The target is the transcription and mRNA export factor ENY2 from flowering plants (Mesangiospermae), a small, largely helical protein that belongs to complexes linking transcription to the export of messenger RNA. The chain modelled here may be only one domain of it.

Target sequence: MKPKASVNRPPTPDVVENVPEREPTLQELINIKLIETGEKERLMELLRERLVDCGWKDEMETLCRAVVKKKGRNNVTVDELVHVITPKGRVSIPDSVKAELLQRIRTFLVSAAL

The binder is an antibody Fv, a heavy and a light variable domain. Residues are numbered sequentially along each chain as shown, not by an antibody numbering scheme.

Starting design: VH: DVQLQESGPSLVKPSQTLSLTCSVTGDSITRNDWSWIRKFPGNRLEYMGFVSFEDYGNYNPSLKSRISITRDTSKNQYYLDLNSVTTEDTATYYCANRRLSYWGQGTLVTVSA VL: DIVLTQSPATLSVTPGNSVSLSCRASQSVDVDLHWYQQKSHESPRLLIKYAEVLLSGIPSRFSGSGSGTDFTLSINSVETEDFGMYFCQQSEQYPYTFGGGTKLEIK

The two are predicted to dock like this:
């Protein structure tokens, strides 16, 4: 319920432009630069590696099994699992992993003169 | 695999600072958050707190004015400092990751005059 | 803080019999309840995560159930190696808290 604007589903925006005459926001410019340089792909791969290494993936699989067992295999949908798992998944990422990614983004922005 | 080992003095005098070290092997400490837990005589367990990036500690409110958890990434170690101890701080101290899936062996610290 | 109350404090059992240990939370912890075993002079060992999921390497005679406020650890056909302390621990709300433990001992 704290909703969560924060679902992040954040995704990779498509940068194929079909929008007339609007100047991009700073966030959009940063995202375009991350994509153009390949840095976004490197950051996503780093995140995947850290989530595996810190045990996050195993923890989420364990949580997923617990939720399925509790609700009954025949009574749970993928959408229900995602709704339950997503907030718990976010809080289980170590703050140290988040900090490492933020530091890499900061370093990237400095080197790209943004 | 990740392994944790506590070290430090086994005897501390009242009013002094209890200082312990946890040595982590098998992974870099920058890739996780790390905690201290203690077990009192009588088998009561207490989660003391954890440390993440840049020595940012998150402490059990019951200890907040006395506790500090810090890390040294170059040594792959993190530390517990508990100020102004009394005999009621006598316990076995464990290091562990934040979510308690890896535990050290524990070290008994006795606080007595 | 969320208080976890374990009962009974001591449970005496003859090997081969089955037992259940109770953990009750002062408010809902959803499925964020975990069970540990601790034998003398050892560190705690995680047995069950998220109320019901048995960790790899833990004998299948152990099982867990419950959600919300009432949780149970069951040991089917207790073996001599199972004697020791058992603790529940919640991770729904910081600070994480532990139950007071149940001592499982030979009858």
């Amino acid at each position: 319920m704290k909703p969560k604007a924060s679902v992040n589903r954040p995704p990779t925006p498509d940068v194929v432009e079909n929008v007339p005459e609007r100047e991009p926001t700073l966030q959009e410019l940063i995202n375009i630069k991350l994509i153009e340089t390949g840095e976004k792909e490197r950051l996503m791969e780093l995140l995947r590696e850290r989530l595996v290494d810190c045990g996050w993936k195993d923890e989420m699989e364990t949580l997923c099994r617990a939720v399925v067992k509790k609700k009954g295999r025949n009574n749970v949908t993928v959408d229900e699992l995602v709704h339950v798992i997503t907030p718990k998944g976010r809080v289980s990422i170590p703050d140290s992993v988040k900090a490492e990614l933020l530091q890499r983004i900061r370093t990237f922005l400095v080197s790209a003169a943004l | 695999d990740v392994q944790l080992q506590e070290s430090g003095p086994s005897l501390v005098k009242p009013s002094q600072t209890l200082s312990l070290t946890c040595s982590v092997t098998g992974d870099s400490i920058t890739r996780n958050d790390w905690s201290w837990i203690r077990k009192f005589p009588g088998n009561r367990l207490e989660y003391m707190g954890f440390v993440s990036f840049e020595d940012y500690g998150n402490y059990n409110p019951s200890l907040k004015s006395r506790i500090s958890i810090t890390r040294d990434t170059s040594k792959n170690q993190y530390y517990l400092d508990l100020n102004s101890v009394t005999t009621e701080d006598t316990a076995t101290y464990y290091c562990a990751n934040r979510r308690l899936s890896y535990w050290g062996q524990g070290t008994l610290v006795t606080v007595s005059a | 803080d969320i208080v976890l109350t374990q009962s009974p404090a001591t449970l005496s059992v003859t090997p081969g019999n089955s037992v259940s240990l109770s953990c009750r939370a002062s408010q809902s912890v959803d499925v964020d309840l975990h069970w540990y075993q601790q034998k003398s002079h050892e560190s705690p060992r995680l047995l069950i995560k998220y109320a019901e999921v048995l960790l790899s390497g833990i004998p299948s005679r152990f099982s867990g159930s419950g959600s919300g406020t009432d949780f149970t650890l069951s040991i089917n056909s207790v073996e001599t190696e199972d004697f020791g302390m058992y603790f529940c621990q919640q991770s729904e709300q910081y600070p994480y808290t532990f139950g007071g433990g149940t001592k499982l001992e030979i009858k």

The site is mostly helical surface, and it is strongly charged. In the starting design the heavy chain covers the target's R50 and D53 and the stretch from V91 to A99. Its R31 pairs with target D53, its D33 hydrogen-bonds around target D95 and S96, and its R98 pairs with target D95. The light chain covers the helix from target E59 to K70 and reaches target K88. Its Y50 rests on target E59, T62 and L63, while its D30, D32 and E92 offer negative charge to target K88.

All structures and outcomes below are computed, not measured, and only experiments could confirm them; whether any of these designs really binds is unknown. Each step edits the best design so far, called the reference, and is compared with it.

### Step 1: heavy S52->G

This edit, in CDR-H2, removes the small hydroxyl side chain of heavy S52. It is expected to reduce affinity, so the starting design remains the reference. In the reference, heavy S52 makes only marginal contact with target D95 and S96. The model does not place heavy G52 reliably, so the contacts offer no firm explanation for the result.

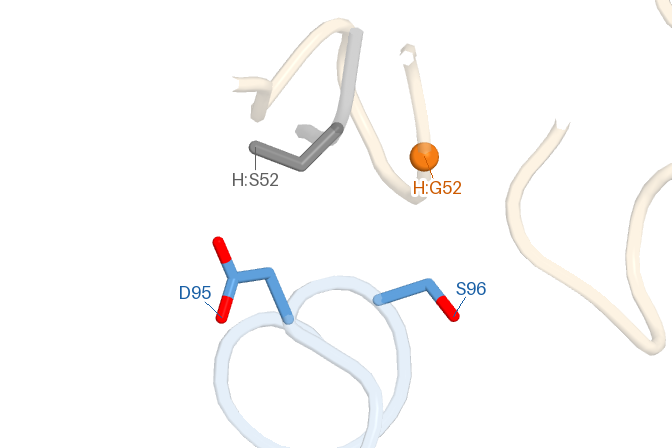
Close-up of heavy S52->G, with the old side chain in gray, the new residue in orange and target residues D95 and S96 in blue. The close-ups each come from a single predicted structure, whose polar contacts are dashed; some don't hold up in repeat predictions, and the text doesn't count them.

### Step 2: heavy F53->L with light E92->L

One edit replaces an aromatic residue in CDR-H2, the other an acidic residue in CDR-L3. Together they are disfavored by the calculation, and the reference stays as it is. Heavy F53 lies against target D95 and A99, and light E92 forms a salt bridge with target K88. Neither leucine is positioned with confidence. A neutral residue at light 92 cannot pair with the lysine, which may contribute, but the two edits are not tested apart.

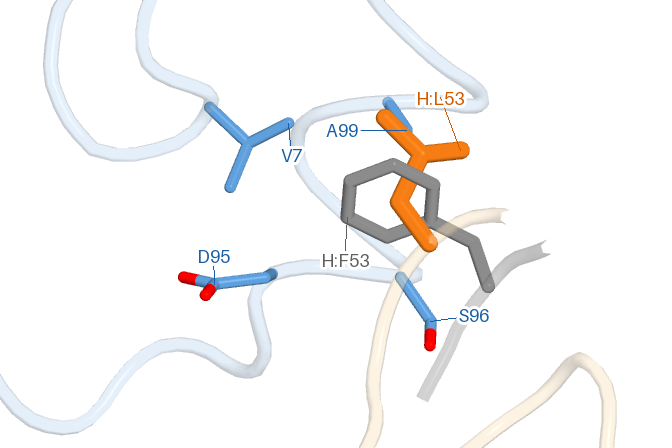
Close-up of heavy F53->L beside target residues V7, D95, S96 and A99.

### Step 3: heavy D33->M with heavy F50->L

These edits fall in CDR-H1 and CDR-H2. Predicted affinity decreases, and the pair is not carried forward. Heavy D33 is among the busiest residues of the reference: it hydrogen-bonds to target S96 and to the backbone of target D95 and S96, and it touches target P94, despite sitting close to the like-charged D95. Heavy F50 only grazes target D95. The new side chains have no dependable modelled position. Methionine's side chain cannot replace the hydrogen bonds of aspartate, a plausible part of the loss, though the share of heavy F50->L is unknown.

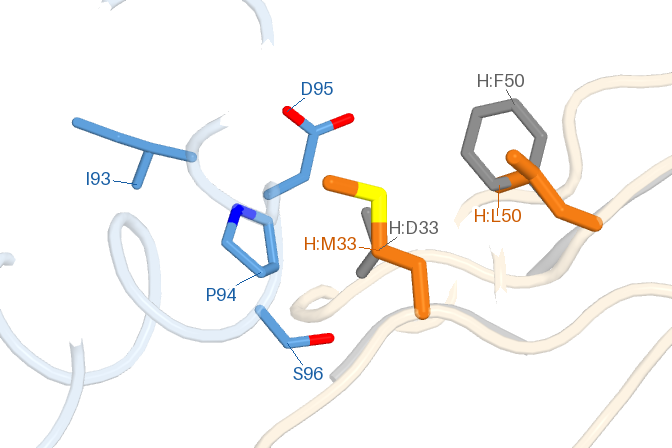
Close-up of heavy D33->M and heavy F50->L, the variant laid onto the earlier design's pose, with target residues I93, P94, D95 and S96.

### Step 4: heavy R99->W

This edit exchanges a positively charged side chain in CDR-H3 for a large aromatic one. Predicted affinity increases by a large margin, and the edited design becomes the reference. Heavy R99 hydrogen-bonds to the backbone of target V91 and lies against target S92. Heavy W99 keeps the contact with S92 and adds target G55, W56, E59 and P94, with a hydrogen bond to the backbone of target C54. Nearby, heavy N32 gains a hydrogen bond to the backbone of C54 and packs against that residue, while heavy R98 gives up its salt bridge with target D95 for a hydrogen bond to the backbone of target S92. The likely reason for the gain is size and aromaticity: tryptophan covers far more of this partly nonpolar patch.

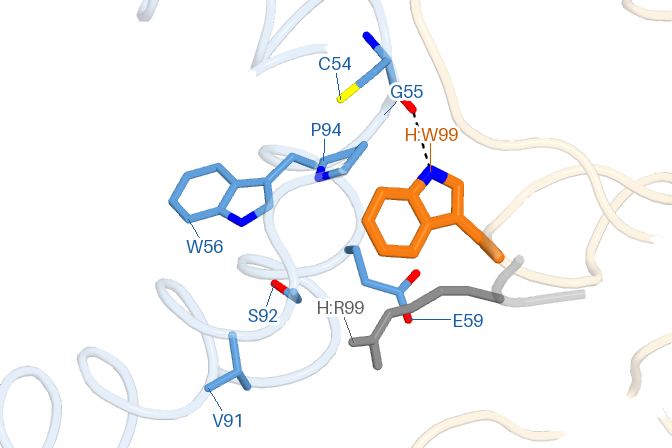
Close-up of heavy R99->W with target residues C54, G55, W56, E59, V91, S92 and P94.

### Step 5: heavy S52->G

The edit from the first step returns, now in a design that carries heavy W99. This time it is favored by the calculation, and heavy G52 enters the reference. Heavy S52 had been resting on target D95. Heavy G52 gives up that contact, and its backbone hydrogen-bonds to target S96 instead; heavy N32 no longer packs on target C54. Having no side chain, glycine may let the loop sit closer to the target. The opposite results in the two backgrounds suggest that the value of this edit depends on its surroundings, heavy W99 being the difference between them.

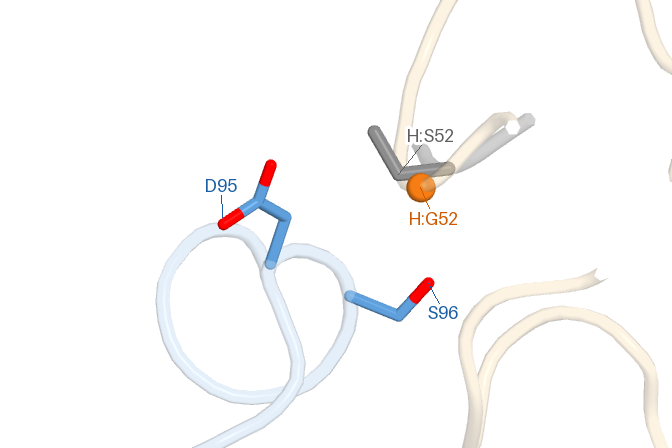
Close-up of heavy S52->G in the heavy W99 background, with target residues D95 and S96.

### Step 6: heavy R31->K

This CDR-H1 edit swaps one positively charged residue for another. It is expected to reduce affinity, and heavy R31 is kept. Both residues form a salt bridge with target D53, so the loss of charge pairing cannot be the reason. What disappears lies elsewhere: the backbone hydrogen bond from heavy G52 to target S96, and another from heavy R71 to the same residue. New contacts from heavy Y56 to target D95 and from light E52 to target K70 evidently do not compensate in the prediction.

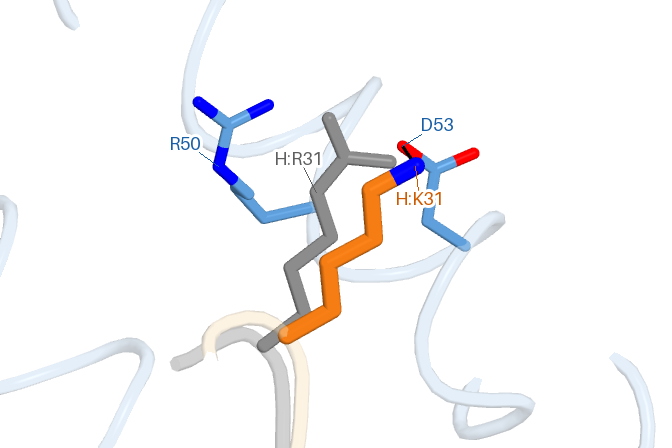
Close-up of heavy R31->K with target residues R50 and D53.

### Step 7: light D30->I

Here an acidic residue in CDR-L1 becomes a greasy one. Predicted affinity decreases sharply, and the reference is unchanged. Light D30 forms a salt bridge with target K88, whereas light I30 makes no lasting contact with the target. The simplest inference is lost charge pairing, since isoleucine offers nothing to a lysine's positive charge. Two heavy-chain contacts also vanish, from heavy G52 to target S96 and from heavy W99 to target P94.

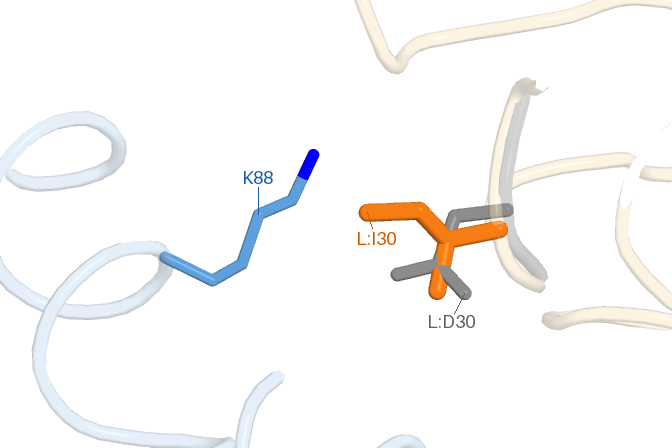
Close-up of light D30->I with target residue K88.

### Step 8: light V31->Y

The edit puts a larger aromatic side chain next door in CDR-L1. It is disfavored by the calculation, so light V31 stays. Light V31 has only slight contact with target L63 and K70, while light Y31 lies against target V67 and K70. In exchange, light S67, a framework residue, loses its contact with target K70. More contact at the edited position therefore does not bring a better prediction, and the contacts do not clearly say why.

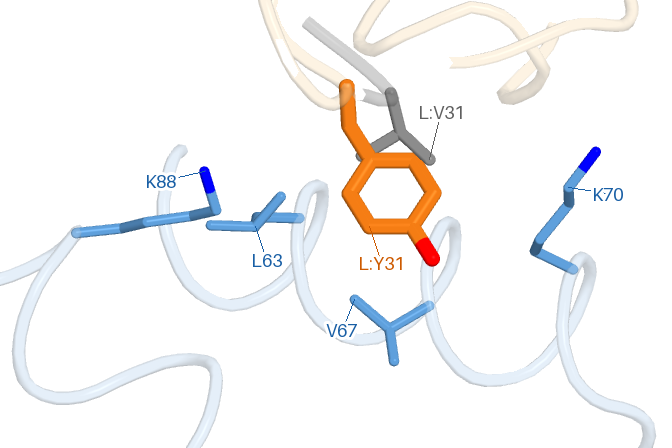
Close-up of light V31->Y with target residues L63, V67, K70 and K88.

### Step 9: heavy D33->G with heavy F53->V

Both edits trim side chains, one in CDR-H1 and one in CDR-H2. The pair is expected to reduce affinity greatly, and it is dropped. Heavy D33 still holds its hydrogen bonds around target D95 and S96 in the reference, and heavy F53 still covers target D95 and A99. The replacements cannot be placed with confidence. Glycine has no side chain with which to keep the hydrogen bonds of aspartate, which probably matters, but the result belongs to the pair.

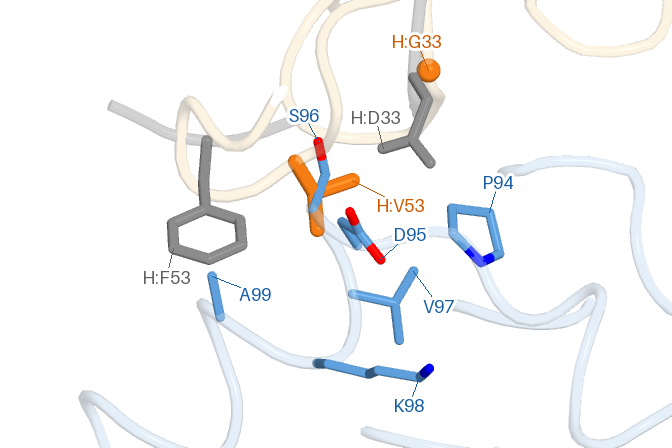
Close-up of heavy D33->G and heavy F53->V, the variant laid onto the earlier design's pose, with target residues P94, D95, S96, V97, K98 and A99.

### Step 10: heavy G52->L

This edit places a bulky nonpolar side chain where the reference has none. Predicted affinity falls by a large margin, and heavy G52 remains. In the reference, the backbone of heavy G52 hydrogen-bonds to target S96; the model gives no reliable position for heavy L52. Leucine's bulk may be hard to accommodate so close to the target, though without a trusted pose this remains a guess.

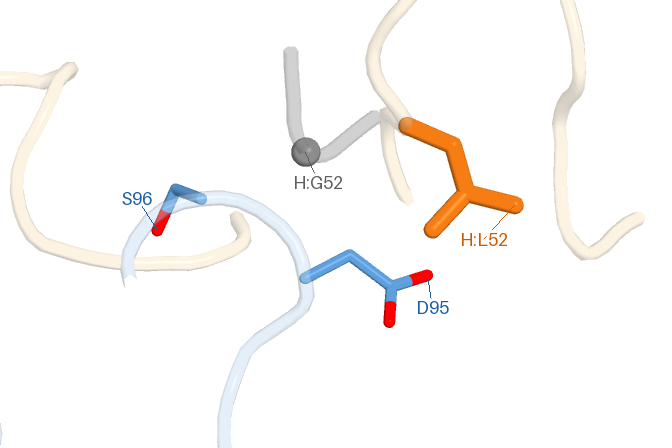
Close-up of heavy G52->L with target residues D95 and S96.

### Step 11: heavy R98->Q

In CDR-H3, next to heavy W99, a long charged side chain becomes a shorter neutral one. The calculation strongly disfavors the edit, and heavy R98 is retained. Heavy R98 hydrogen-bonds to the backbone of target V91 and S92 and packs on S92. Heavy Q98 keeps only the bond to S92 and touches target P94. Heavy W99 loses its own contact with P94, and heavy G52 its bond to target S96. Glutamine's shorter reach is a reasonable explanation for part of the loss.

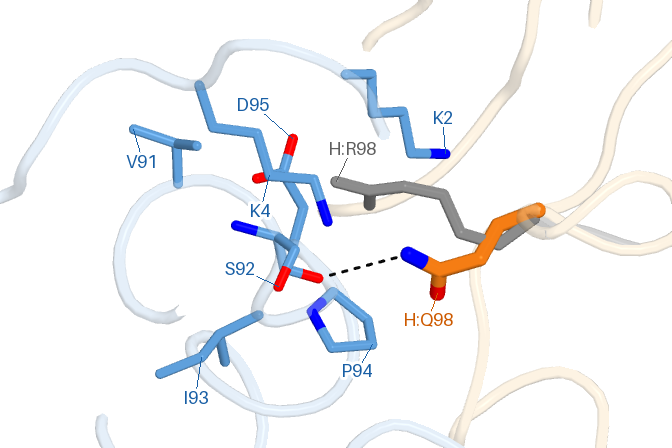
Close-up of heavy R98->Q with target residues K2, K4, V91, S92, I93, P94 and D95.

### Step 12: heavy N32->M with light Y50->N

One edit makes CDR-H1 less polar; the other removes an aromatic ring from CDR-L2. Together they are predicted to weaken binding greatly, and neither is adopted. Heavy N32 bonds to the backbone of target C54 through its side chain and to target S96 through its own backbone; heavy M32 merely packs on C54. Light Y50 hydrogen-bonds to target E59 and covers E59, T62, L63 and A66, of which light N50 keeps only L63. New contacts from heavy F50 and F53 do not rescue the design. Both sites lose contacts, so the blame cannot be divided.

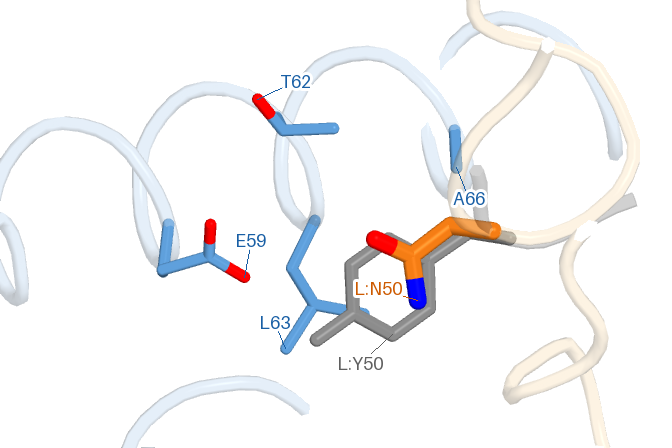
Close-up of light Y50->N with target residues E59, T62, L63 and A66.

### Step 13: heavy F53->N with light E52->N

Both edits introduce asparagine, one in CDR-H2 and one in CDR-L2. Predicted affinity increases, and both are carried forward into the reference. Heavy N53 barely reaches target D95 and A99, which heavy F53 had covered. Light N52 keeps the backbone hydrogen bond to target K69 and the packing there, and it adds packing on target A66 and a side-chain hydrogen bond to the backbone of A66. The new light-chain contacts are the likelier source of the gain, but the edits are never separated.

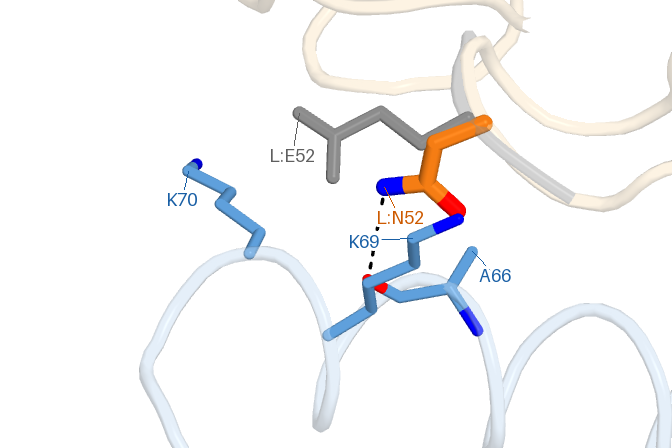
Close-up of light E52->N with target residues A66, K69 and K70.

### Step 14: heavy D33->T

This edit changes heavy D33 alone, replacing its acid with a small, neutral hydroxyl side chain. It is expected to reduce affinity by a large margin, and heavy D33 stays. Heavy T33 just grazes target P94, and every hydrogen bond of heavy D33 is gone. Heavy N32 also loses its bonds to target C54 and S96. Threonine removes the like-charge proximity to target D95, yet the prediction is much poorer, which suggests that the hydrogen bonds of aspartate outweigh that cost.

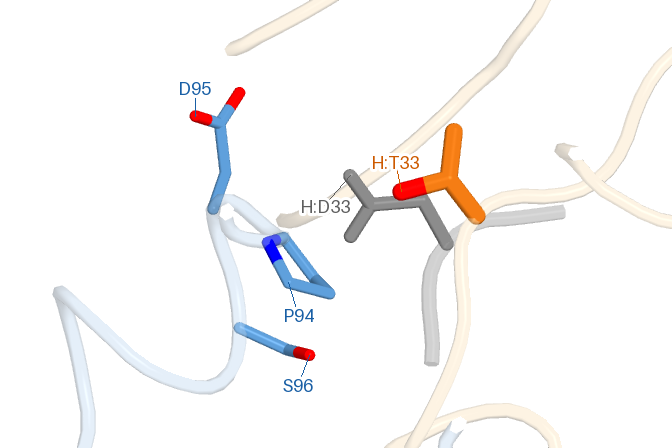
Close-up of heavy D33->T with target residues P94, D95 and S96.

### Step 15: light N52->L

The edit turns a polar CDR-L2 residue into a nonpolar one. The calculation sees essentially no change in affinity, so light N52 is kept. Light L52 loses the side-chain hydrogen bond to the backbone of target A66, but it still packs on target A66 and K69, adds target K70, and retains the backbone bond to K69. Extra nonpolar contact may offset the missing hydrogen bond.

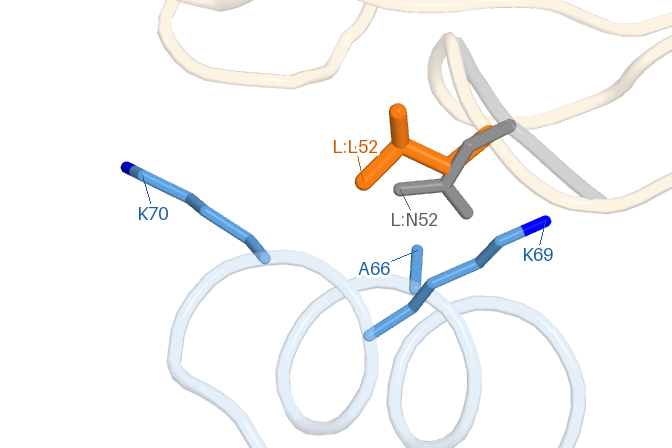
Close-up of light N52->L with target residues A66, K69 and K70.

### The final design and what the target favors

The best design overall is the one reached at step 13. It differs from the start by heavy S52->G, F53->N and R99->W and light E52->N, and its predicted affinity is far better.

Final design: VH: DVQLQESGPSLVKPSQTLSLTCSVTGDSITRNDWSWIRKFPGNRLEYMGFVGNEDYGNYNPSLKSRISITRDTSKNQYYLDLNSVTTEDTATYYCANRWLSYWGQGTLVTVSA VL: DIVLTQSPATLSVTPGNSVSLSCRASQSVDVDLHWYQQKSHESPRLLIKYANVLLSGIPSRFSGSGSGTDFTLSINSVETEDFGMYFCQQSEQYPYTFGGGTKLEIK

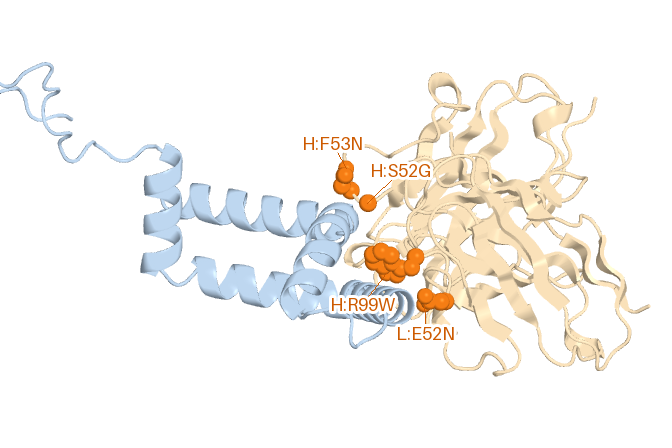
The whole final complex, with the target in pale blue, the binder in pale orange and the side chains that differ from the start as orange spheres.

The predictions favor a large aromatic residue at heavy 99, where tryptophan spans target G55, W56, E59, S92 and P94. Beside it, heavy 98 favors arginine over glutamine. Heavy 33 favors aspartate: threonine alone is much worse, and methionine and glycine also do poorly, though each came with a second edit. Heavy 31 favors arginine over lysine, even though both pair with target D53. At heavy 52, glycine suits the tryptophan-bearing design but not the original one, and leucine is best avoided.

On the light chain, an acid at position 30 answers the positive charge of target K88, and a greasy replacement is strongly disfavored. Light D32 makes the same pairing but is never varied. Light Y50 appears to want its aromatic ring and hydroxyl against target E59, T62, L63 and A66, and heavy N32 its polar side chain near target C54; these two were changed only together, so their separate weights are open. Light 52 accepts asparagine or leucine about equally, while light 31 favors valine over tyrosine.

Heavy 53 is less certain, because it was always edited with a partner, but asparagine's success there suggests that an aromatic residue is not essential. Overall, the predictions favor matching the target's charges, filling the patch around target W56, and keeping bulk away from heavy 52. They warn against trading a hydrogen-bonding or charged contact for a nonpolar side chain unless, as at light 52, other contacts make up for it.